User: The target is prolyl 4-hydroxylase 4 from stony corals (Scleractinia), possibly just one domain: MLAGNLSGLPWKLSEPVSLTKYTLNQKYELHFDSGFAIAGGRMKRDATFLVYLNSVLRGGETIFPCCLNNSDAEFPCVPNGKPLLKDICHQEEFLKVSPQARTCLVFFNHEEQGGELHLRSLHGSCPVVNQEKWIVQIWLHREPWGSGISDFW

The starting design is a 71-residue minibinder: GIVIIREDEPESEVPGLDGVVSIDVEDDDFEDPEIYAFFDDDGNLYLIIRVNDRVFLFIGISAEVLERARR

Modelled complex:
């Protein structure tokens, strides 16, 4: 693989870094980081790198309801909508990752090379209980992201 | 699948690969972080996250781990 310099690849494929803070009781309902090619199809975040900057004692888990905890069995996603976090965050059967400082999650949002959305990438952030939660997110695209991507310092 | 990379002692001869190394992390001031990312010739990804003027996180992700995360 030809390694690009900082002006070539892969900086063209990354959005500006995202810093996110969750305060008490804040959550983020289930979603995909990447979009479908429906109304213009321009956003394809191929991979997500999620870095926890601090540890959160209670709540704040990143939950992946289409992945079963400690199981090889694939959980089929419900075809008719996404469950609400209030109904699933207490469940132990789903993969939940507790925020621990200096931990990085890596997952891909699309099956093979511009393929269909990877349904197991469905995720959300369970409500934080007694701390602030800080994360950094990096999204890499397979296609050049809009004109603003060139501003990665 | 979902791959989780934690701060552990390095078990690789390549520093920071498939692990997290932190430098000067006593400060919890998380303001205006910057990220520097690059691939080496072997396809390994390195992320350097500056969380303030003195605090850096170094995260290496091998090509093998990246491939596993895609499957």
């Amino acid at each position: 693989m030809l390694a690009g310099n900082l002006s070539g690849l892969p900086w063209k494929l990354s959005e500006p870094v995202s810093l996110t803070k969750y305060t008490l009781n804040q959550k983020y309902e289930l979603h995909f980081d990447s979009g479908f090619a429906i109304a213009g199809g321009r956003m394809k975040r191929d991979a997500t790198f999620l870095v926890y900057l601090n540890s959160v004692l209670r709540g704040g888990e990143t939950i992946f309801p289409c992945c079963l905890n400690n199981s090889d069995a694939e959980f089929p996603c419900v075809p008719n909508g996404k469950p609400l976090l209030k109904d699933i965050c207490h469940q132990e059967e789903f993969l939940k990752v507790s925020p621990q400082a200096r931990t990085c999650l890596v997952f891909f949002n699309h099956e093979e090379q511009g393929g269909e959305l990877h349904l197991r990438s469905l995720h959300g952030s369970c409500p934080v209980v007694n701390q602030e939660k800080w994360i950094v997110q990096i999204w890499l695209h397979r296609e050049p992201w809009g004109s603003g991507i060139s501003d990665f310092w | 699948g979902i791959v989780i990379i934690r701060e552990d002692e390095p078990e690789s001869e390549v520093p920071g690969l498939d692990g997290v190394v932190s430098i000067d992390v006593e400060d919890d001031d998380f303001e205006d972080p910057e990220i520097y990312a690059f691939f080496d010739d072997d396809g390994n990804l390195y992320l350097i996250i500056r969380v303030n003027d003195r605090v850096f996180l170094f995260i290496g992700i091998s090509a093998e781990v990246l491939e596993r995360a895609r499957r």

How does it sit?

Reply: Every structure and outcome here is computed by modelling, not measured. The binder's first strand pairs with the target's backbone at Cys104 and Val106. Its sheet and helix cover a hydrophobic face around target Phe49 and Ile138, flanked by salt bridges to target Arg102 and Asp46. This design is the first template, meaning the best so far.

User: Take binder isoleucine 5 to valine and isoleucine 35 to valine. Ile5 pairs with target Cys104; Ile35 touches target Val17, Val136 and Ile138.

Reply: Predicted affinity falls. The pairing survives and binder Val25 gains target Trp134, but Val35 misses Val136, perhaps for lack of reach.

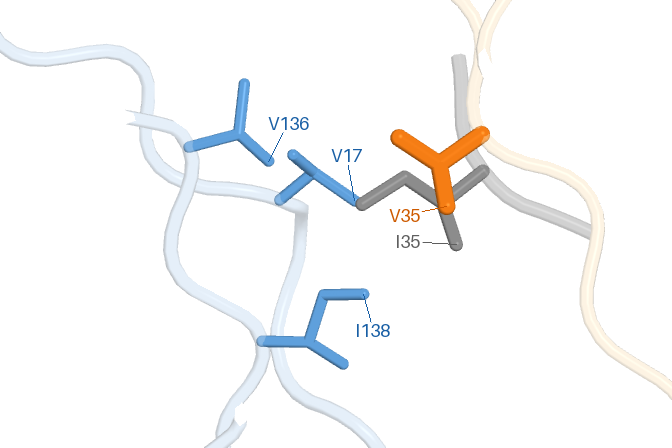
Isoleucine 35 to valine by Val17, Val136 and Ile138, with old side chains gray, new ones orange and target residues blue. In every panel, a dashed line is a polar contact in that particular model; the description keeps to bonds found in a majority of the models.

User: What about glycine 19 to glutamate and valine 55 to aspartate? Neither has a steady target contact.

Reply: This design is superior by the score and becomes the template. Neither acid touches the target steadily. Binder Pro33 gains target Val17, while Ile49 and Ile59 loosen from target Val51; the contacts leave the improvement unexplained.

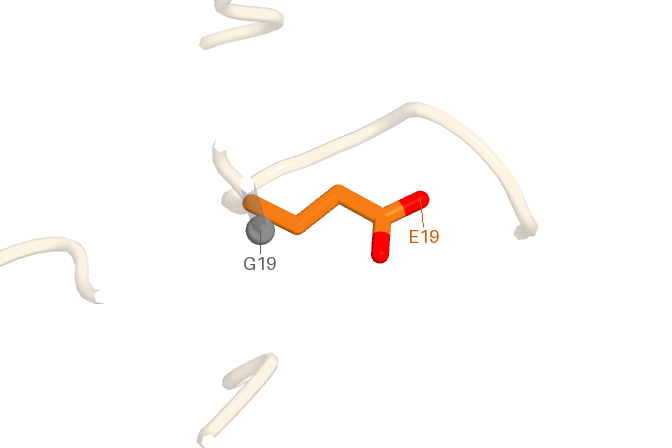
Glycine 19 to glutamate, with no target residue nearby.

User: Next come isoleucine 5 to valine, glutamate 7 to aspartate, proline 33 to leucine and isoleucine 49 to valine. On the target, these respectively pair with Cys104, salt-bridge Arg102, touch Val17 and Leu19, and graze Val51, Val136 and Ile138.

Reply: It is predicted to bind far more weakly, with no reliable pose. Blame cannot be divided among four mutations.

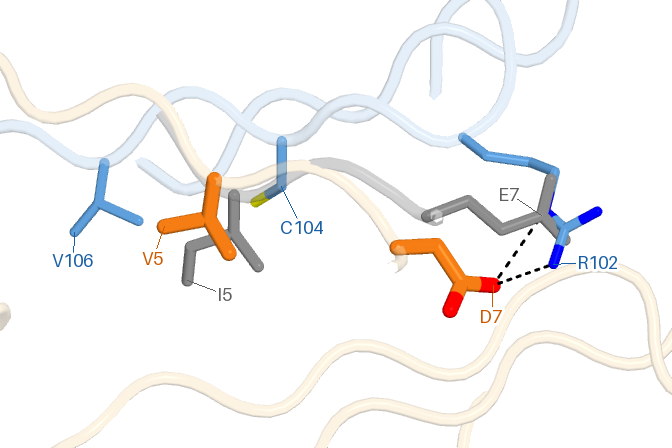
Isoleucine 5 to valine and glutamate 7 to aspartate near Arg102, Cys104 and Val106.

User: And proline 33 to glutamate with isoleucine 49 to serine, at those same hydrophobic contacts?

Reply: Predicted affinity falls sharply, and the binder's placement is uncertain. Polar groups probably suit this greasy surface poorly.

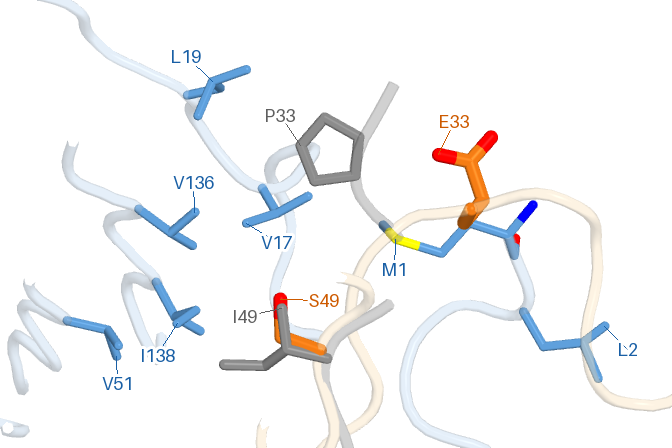
Proline 33 to glutamate and isoleucine 49 to serine, overlaid on the template's pose near Val17, Leu19 and Ile138.

User: Try phenylalanine 30 to valine, isoleucine 35 to valine, tyrosine 36 to methionine and arginine 70 to asparagine. Phe30 touches target Leu19, Leu53 and Trp134; Ile35, Val17 and Ile138; Tyr36, Leu2. Arg70 salt-bridges target Asp46.

Reply: The design is far inferior by the score and finds no convincing pose. Lost bulk and lost charge could both contribute.

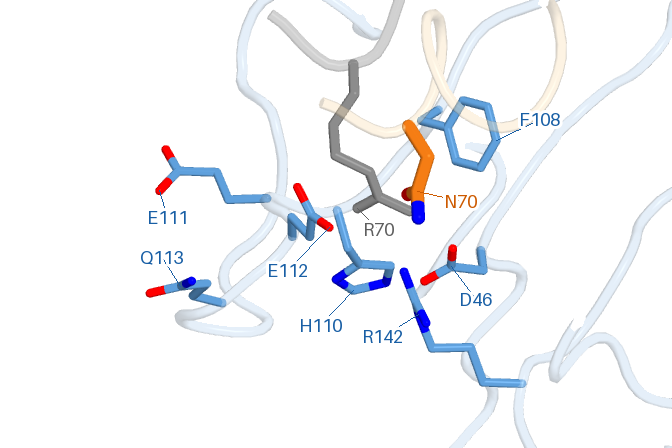
Arginine 70 to asparagine near Asp46 and Phe108.

User: How about isoleucine 2 to valine and tyrosine 36 to isoleucine? Ile2 rests on target Phe64, Leu95 and Phe107, and Tyr36 on Leu2.

Reply: Predicted affinity is about unchanged, so the template stays. The Phe107 and Leu2 contacts vanish, suggesting both are dispensable.

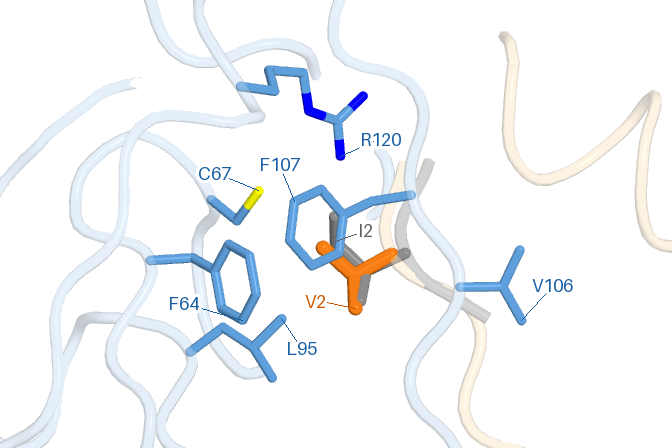
Isoleucine 2 to valine beside Phe64, Leu95 and Phe107.

User: Now isoleucine 5 to lysine, in the paired strand, and phenylalanine 39 to tyrosine, whose backbone hydrogen-bonds to target Ser7?

Reply: Predicted binding is much weaker, without a dependable pose. Burying a charge or a hydroxyl may be costly here.

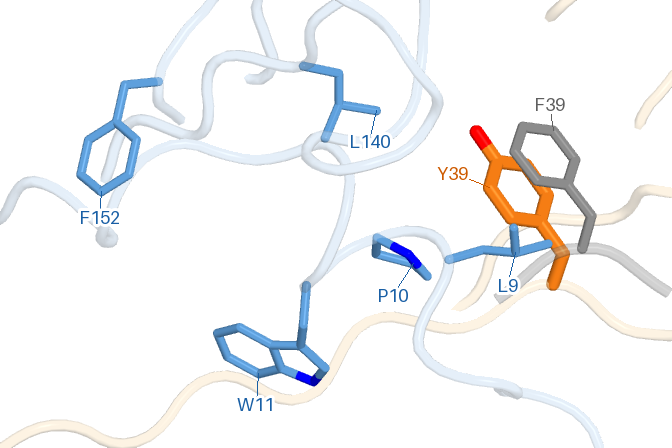
Phenylalanine 39 to tyrosine near Leu9, Pro10 and Trp11.

User: What of proline 33 to phenylalanine with isoleucine 35 to valine? Both touch target Val17; Pro33 also meets Leu19, and Ile35 meets Ile138.

Reply: By the score it is far inferior, yet those contacts all persist. Proline's rigidity may matter to the loop, though the mutations are not separated.

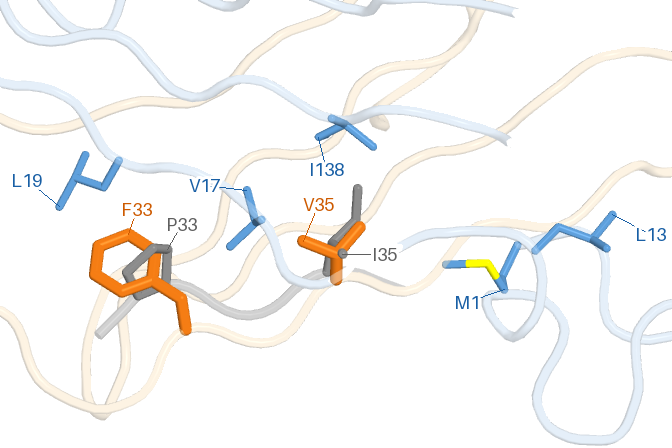
Proline 33 to phenylalanine and isoleucine 35 to valine by Val17, Leu19 and Ile138.

User: Consider valine 20 to alanine and arginine 70 to threonine. Val20 lies against target Arg102; Arg70 engages target Asp46, Phe108 and His118.

Reply: Predicted affinity drops steeply, and no clear pose emerges. Threonine cannot form the salt bridge, and alanine offers less packing; either might matter.

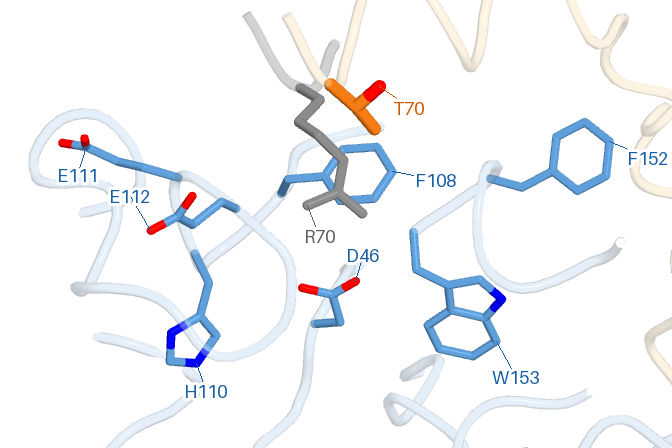
Arginine 70 to threonine, overlaid on the template's pose near Asp46 and Phe108.

User: Next are isoleucine 2 to valine, arginine 6 to lysine, serine 22 to alanine and phenylalanine 39 to leucine. On the target, Ile2 touches Phe64, Leu95 and Phe107, Arg6 hydrogen-bonds to Gln100, Ser22 grazes Arg102, and Phe39 bonds to Ser7.

Reply: This design is predicted to bind more tightly, and all four mutations enter the template. Val2 loses Phe107 and Lys6 the Gln100 bond, while Ala22 still grazes Arg102. Leu39 nestles against target Leu6 and Leu9 and, like binder Ala37, forms a backbone hydrogen bond with target Asn5. Binder Glu34 gains target Met1, and Ile5 gains Val106. Securing the target's N-terminal segment plausibly helps, though no mutation is isolated.

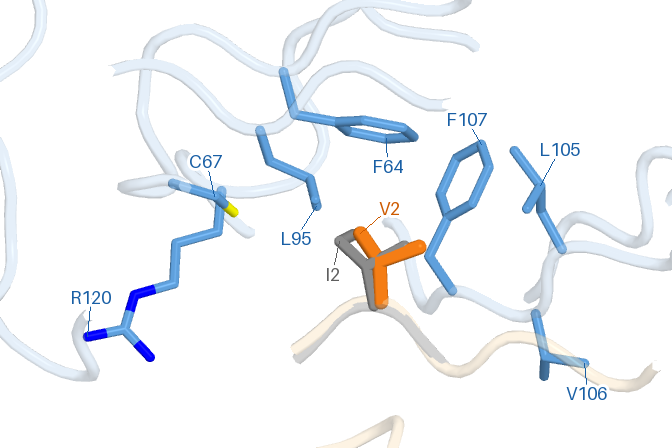
Isoleucine 2 to valine among Phe64, Leu95 and Phe107.

User: Then valine 3 to isoleucine, alanine 22 to leucine, isoleucine 61 to aspartate and arginine 71 to leucine? Val3 pairs with target Val106, Ile61 touches Phe49, Ala22 grazes Arg102, and Arg71 grazes His118 and Arg120.

Reply: It is far inferior by the score, with no trustworthy pose. Aspartate against the aromatic Phe49 is one suspect.

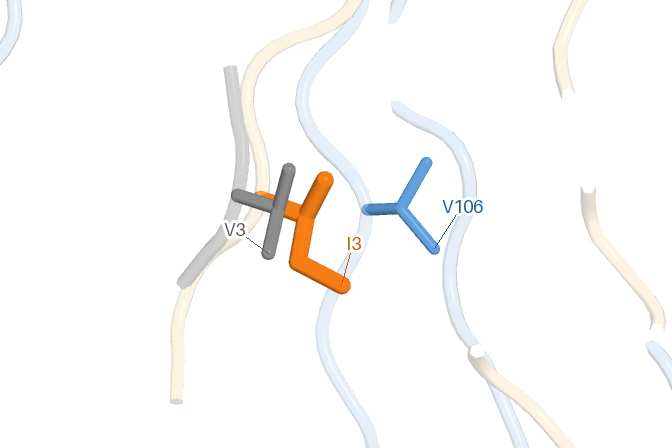
Valine 3 to isoleucine beside Val106.

User: And phenylalanine 30 to leucine with leucine 66 to glutamate? Phe30 covers target Leu19, Leu53 and Trp134; Leu66 meets Trp11, Phe49 and Phe108.

Reply: Predicted affinity plunges, leaving the pose unresolved. An acid among aromatic rings is probably unfavorable, and the smaller residue 30 may add to the loss.

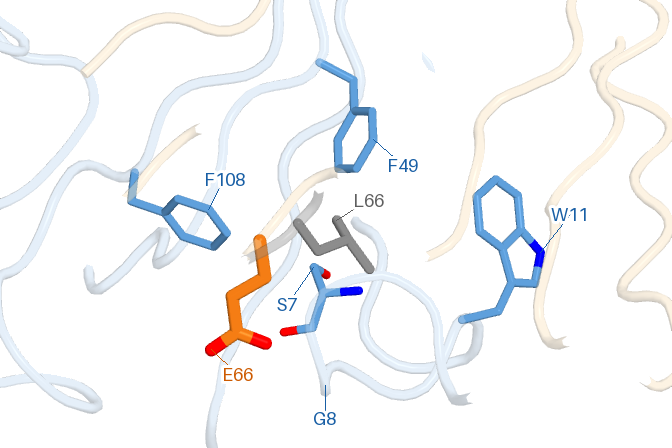
Leucine 66 to glutamate near Trp11, Phe49 and Phe108.

User: Suppose valine 51 to leucine and leucine 57 to isoleucine. Binder Val51 skims target Leu53, and Leu57 leans on Arg102.

Reply: That is predicted to bind much more weakly. Leu51 now presses on Leu53, but Ile57 only brushes Arg102. The recently gained contacts of binder Ile5, Glu34 and Ala37 disappear, so altered branching may disturb the wider fit.

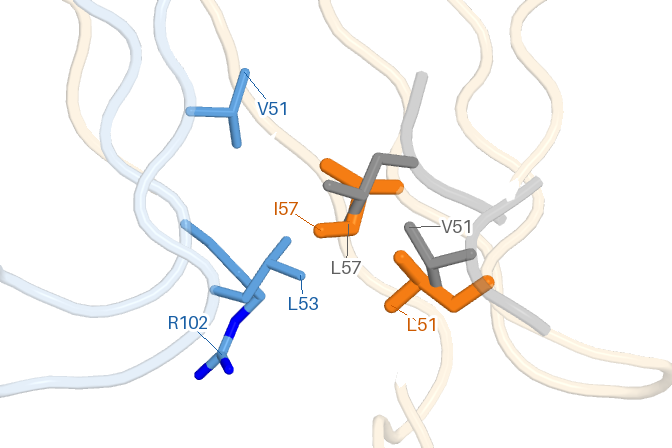
Valine 51 to leucine and leucine 57 to isoleucine near target Val51, Leu53 and Arg102.

User: What about isoleucine 5 to valine with valine 25 to isoleucine? Ile5 now touches target Val106 besides pairing with Cys104; Val25 has no steady partner.

Reply: The score rates it far inferior. Val5 keeps the pairing but loses Val106, and Ile25 gains nothing. Binder Glu34 and Ala37 let go, and Ile49 leaves target Ile138. Isoleucine's extra carbon at position 5 may help seat the binder.

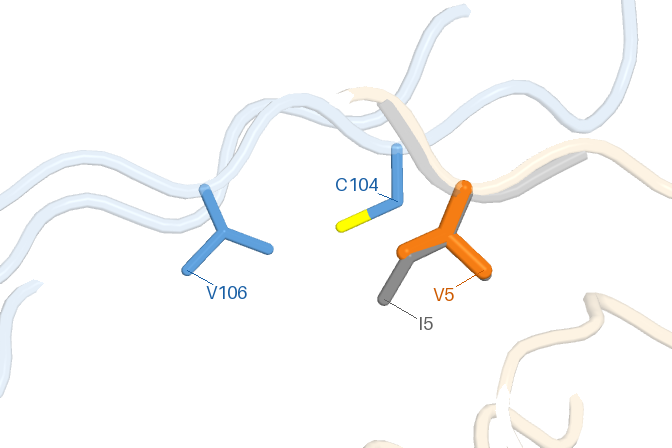
Isoleucine 5 to valine by Cys104 and Val106.

User: Try valine 20 to leucine and isoleucine 59 to leucine, which touch target Arg102 and Cys104 respectively.

Reply: Predicted affinity falls. Both leucines keep those partners, but the Ile5, Glu34 and Ala37 gains are lost again. Beta-branched residues may suit these strand positions better.

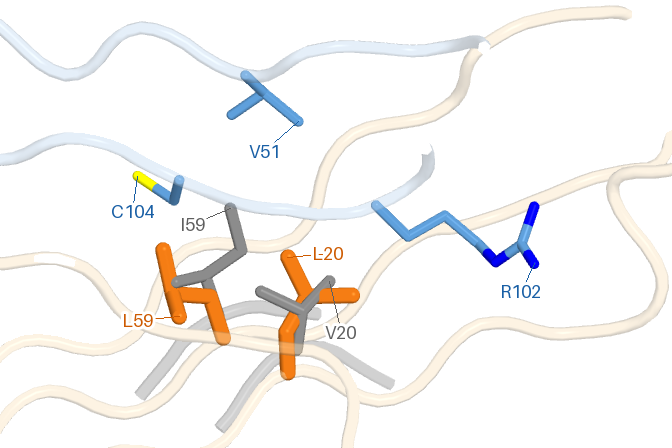
Valine 20 to leucine and isoleucine 59 to leucine near Val51, Arg102 and Cys104.

User: How do glutamate 7 to aspartate and leucine 57 to isoleucine fare? Both contact target Arg102, Glu7 through its backbone and a salt bridge.

Reply: The design is far inferior by the score. Asp7 keeps its interactions, while Ile57 trades Arg102 for target Val51, and the same three gains vanish. Keeping the salt bridge is apparently not enough.

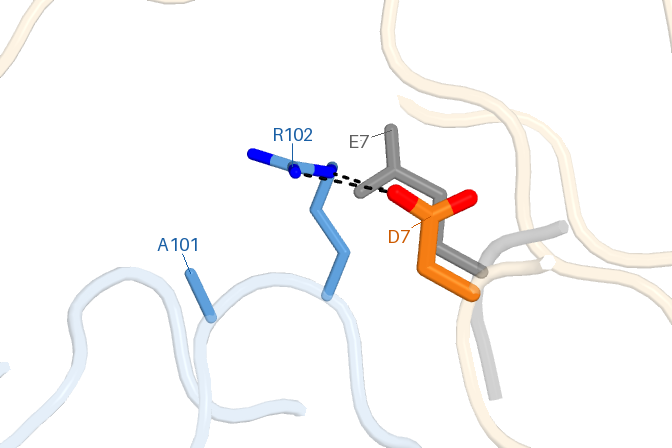
Glutamate 7 to aspartate beside Ala101 and Arg102.

User: And isoleucine 5 to valine with proline 33 to leucine? Ile5 meets target Cys104 and Val106; Pro33 meets Val17 and Leu19.

Reply: Predicted affinity falls a long way. The pose shifts, Val5 loses Val106 and Leu33 loses Val17. New contacts with target Thr103 and Val51 apparently cannot offset these and other losses, including Met1 and the Ala37 bond to Asn5.

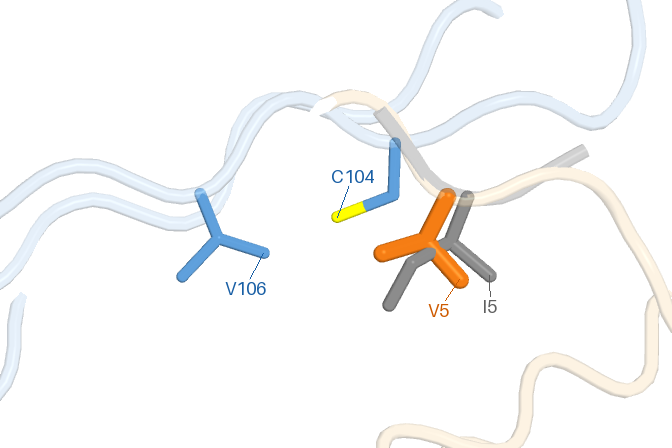
Isoleucine 5 to valine next to Cys104 and Val106.

User: Take isoleucine 4 to leucine, valine 20 to tryptophan, phenylalanine 38 to leucine and arginine 70 to leucine. Ile4 touches target Val97 and Leu105; Val20, Arg102; Phe38, Asn5. Arg70 salt-bridges Asp46 and hydrogen-bonds to the His110 backbone.

Reply: It is predicted to bind far more weakly, with no credible placement. Tryptophan may crowd Arg102, and leucine cannot reproduce Arg70's polar side-chain bonds.

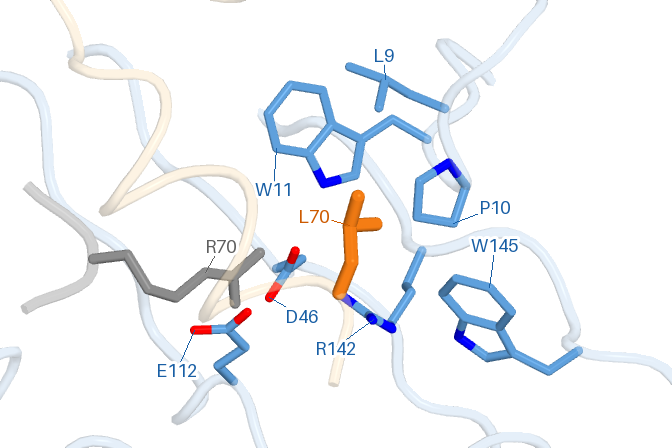
Arginine 70 to leucine, overlaid on the template's pose near Asp46, Glu112 and Arg142.

User: What about leucine 66 to methionine with arginine 70 to phenylalanine? Both touch target Phe108; Leu66 also meets Trp11 and Phe49, and Arg70 bridges to Asp46.

Reply: Predicted affinity collapses, and the pose is undetermined. Every design replacing Arg70 fares this way, suggesting its charge matters, although each carries other mutations.

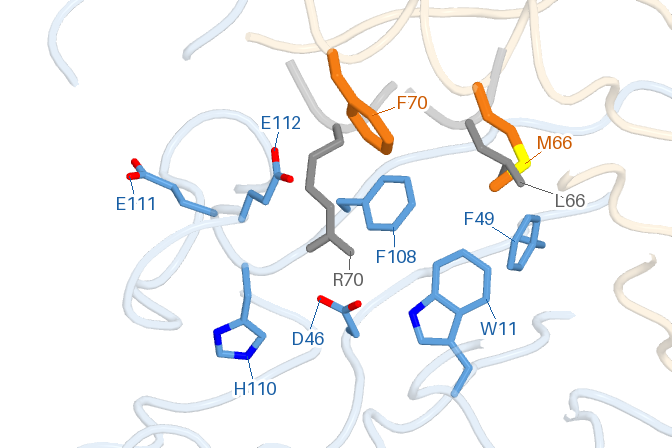
Leucine 66 to methionine and arginine 70 to phenylalanine, overlaid on the template's pose near Asp46, Phe49 and Phe108.

User: Which design is best overall, and what does this target want?

Reply: The best carries Val2, Lys6, Glu19, Ala22, Leu39 and Asp55: GVVIIKEDEPESEVPGLDEVVAIDVEDDDFEDPEIYAFLDDDGNLYLIIRVNDRDFLFIGISAEVLERARR

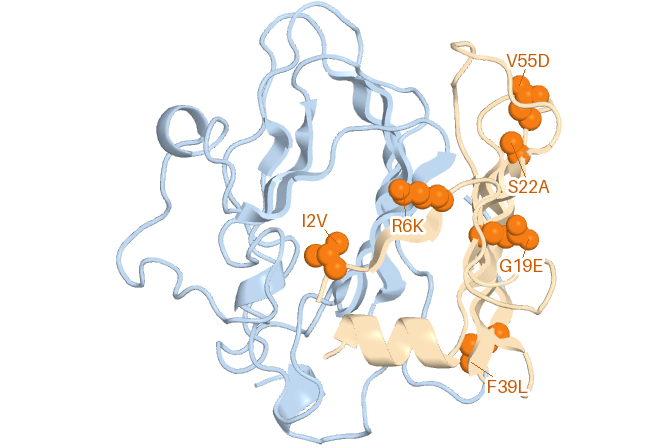
The final complex, target pale blue and binder pale orange, with side chains changed from the start as orange spheres.

It is far superior to the start by the score, with a confidently predicted interface. Since mutations come in groups, preferences at single positions are inferences.

The predictions favor backbone pairing in two places: binder Val3, Ile5 and Glu7 along target Val106, Cys104 and Arg102, and binder Ala37 and Leu39 with target Asn5. Between these they favor closely fitted hydrophobic side chains: binder Ile5 on Val106, Phe30 by Trp134, Pro33 and Ile35 on Val17, Ile49 on Ile138, and Ile61 and Leu66 on Phe49. At the edges they favor long charged residues, binder Glu7 facing Arg102 and Arg70 facing Asp46.

Binder position 2 tolerates valine, and positions 19 and 55, away from the target, accept acids. The predictions disfavor polar groups on the hydrophobic face, replacing Pro33 or Arg70, and even modest changes of size or branching at binder positions 5, 20, 35 and 57.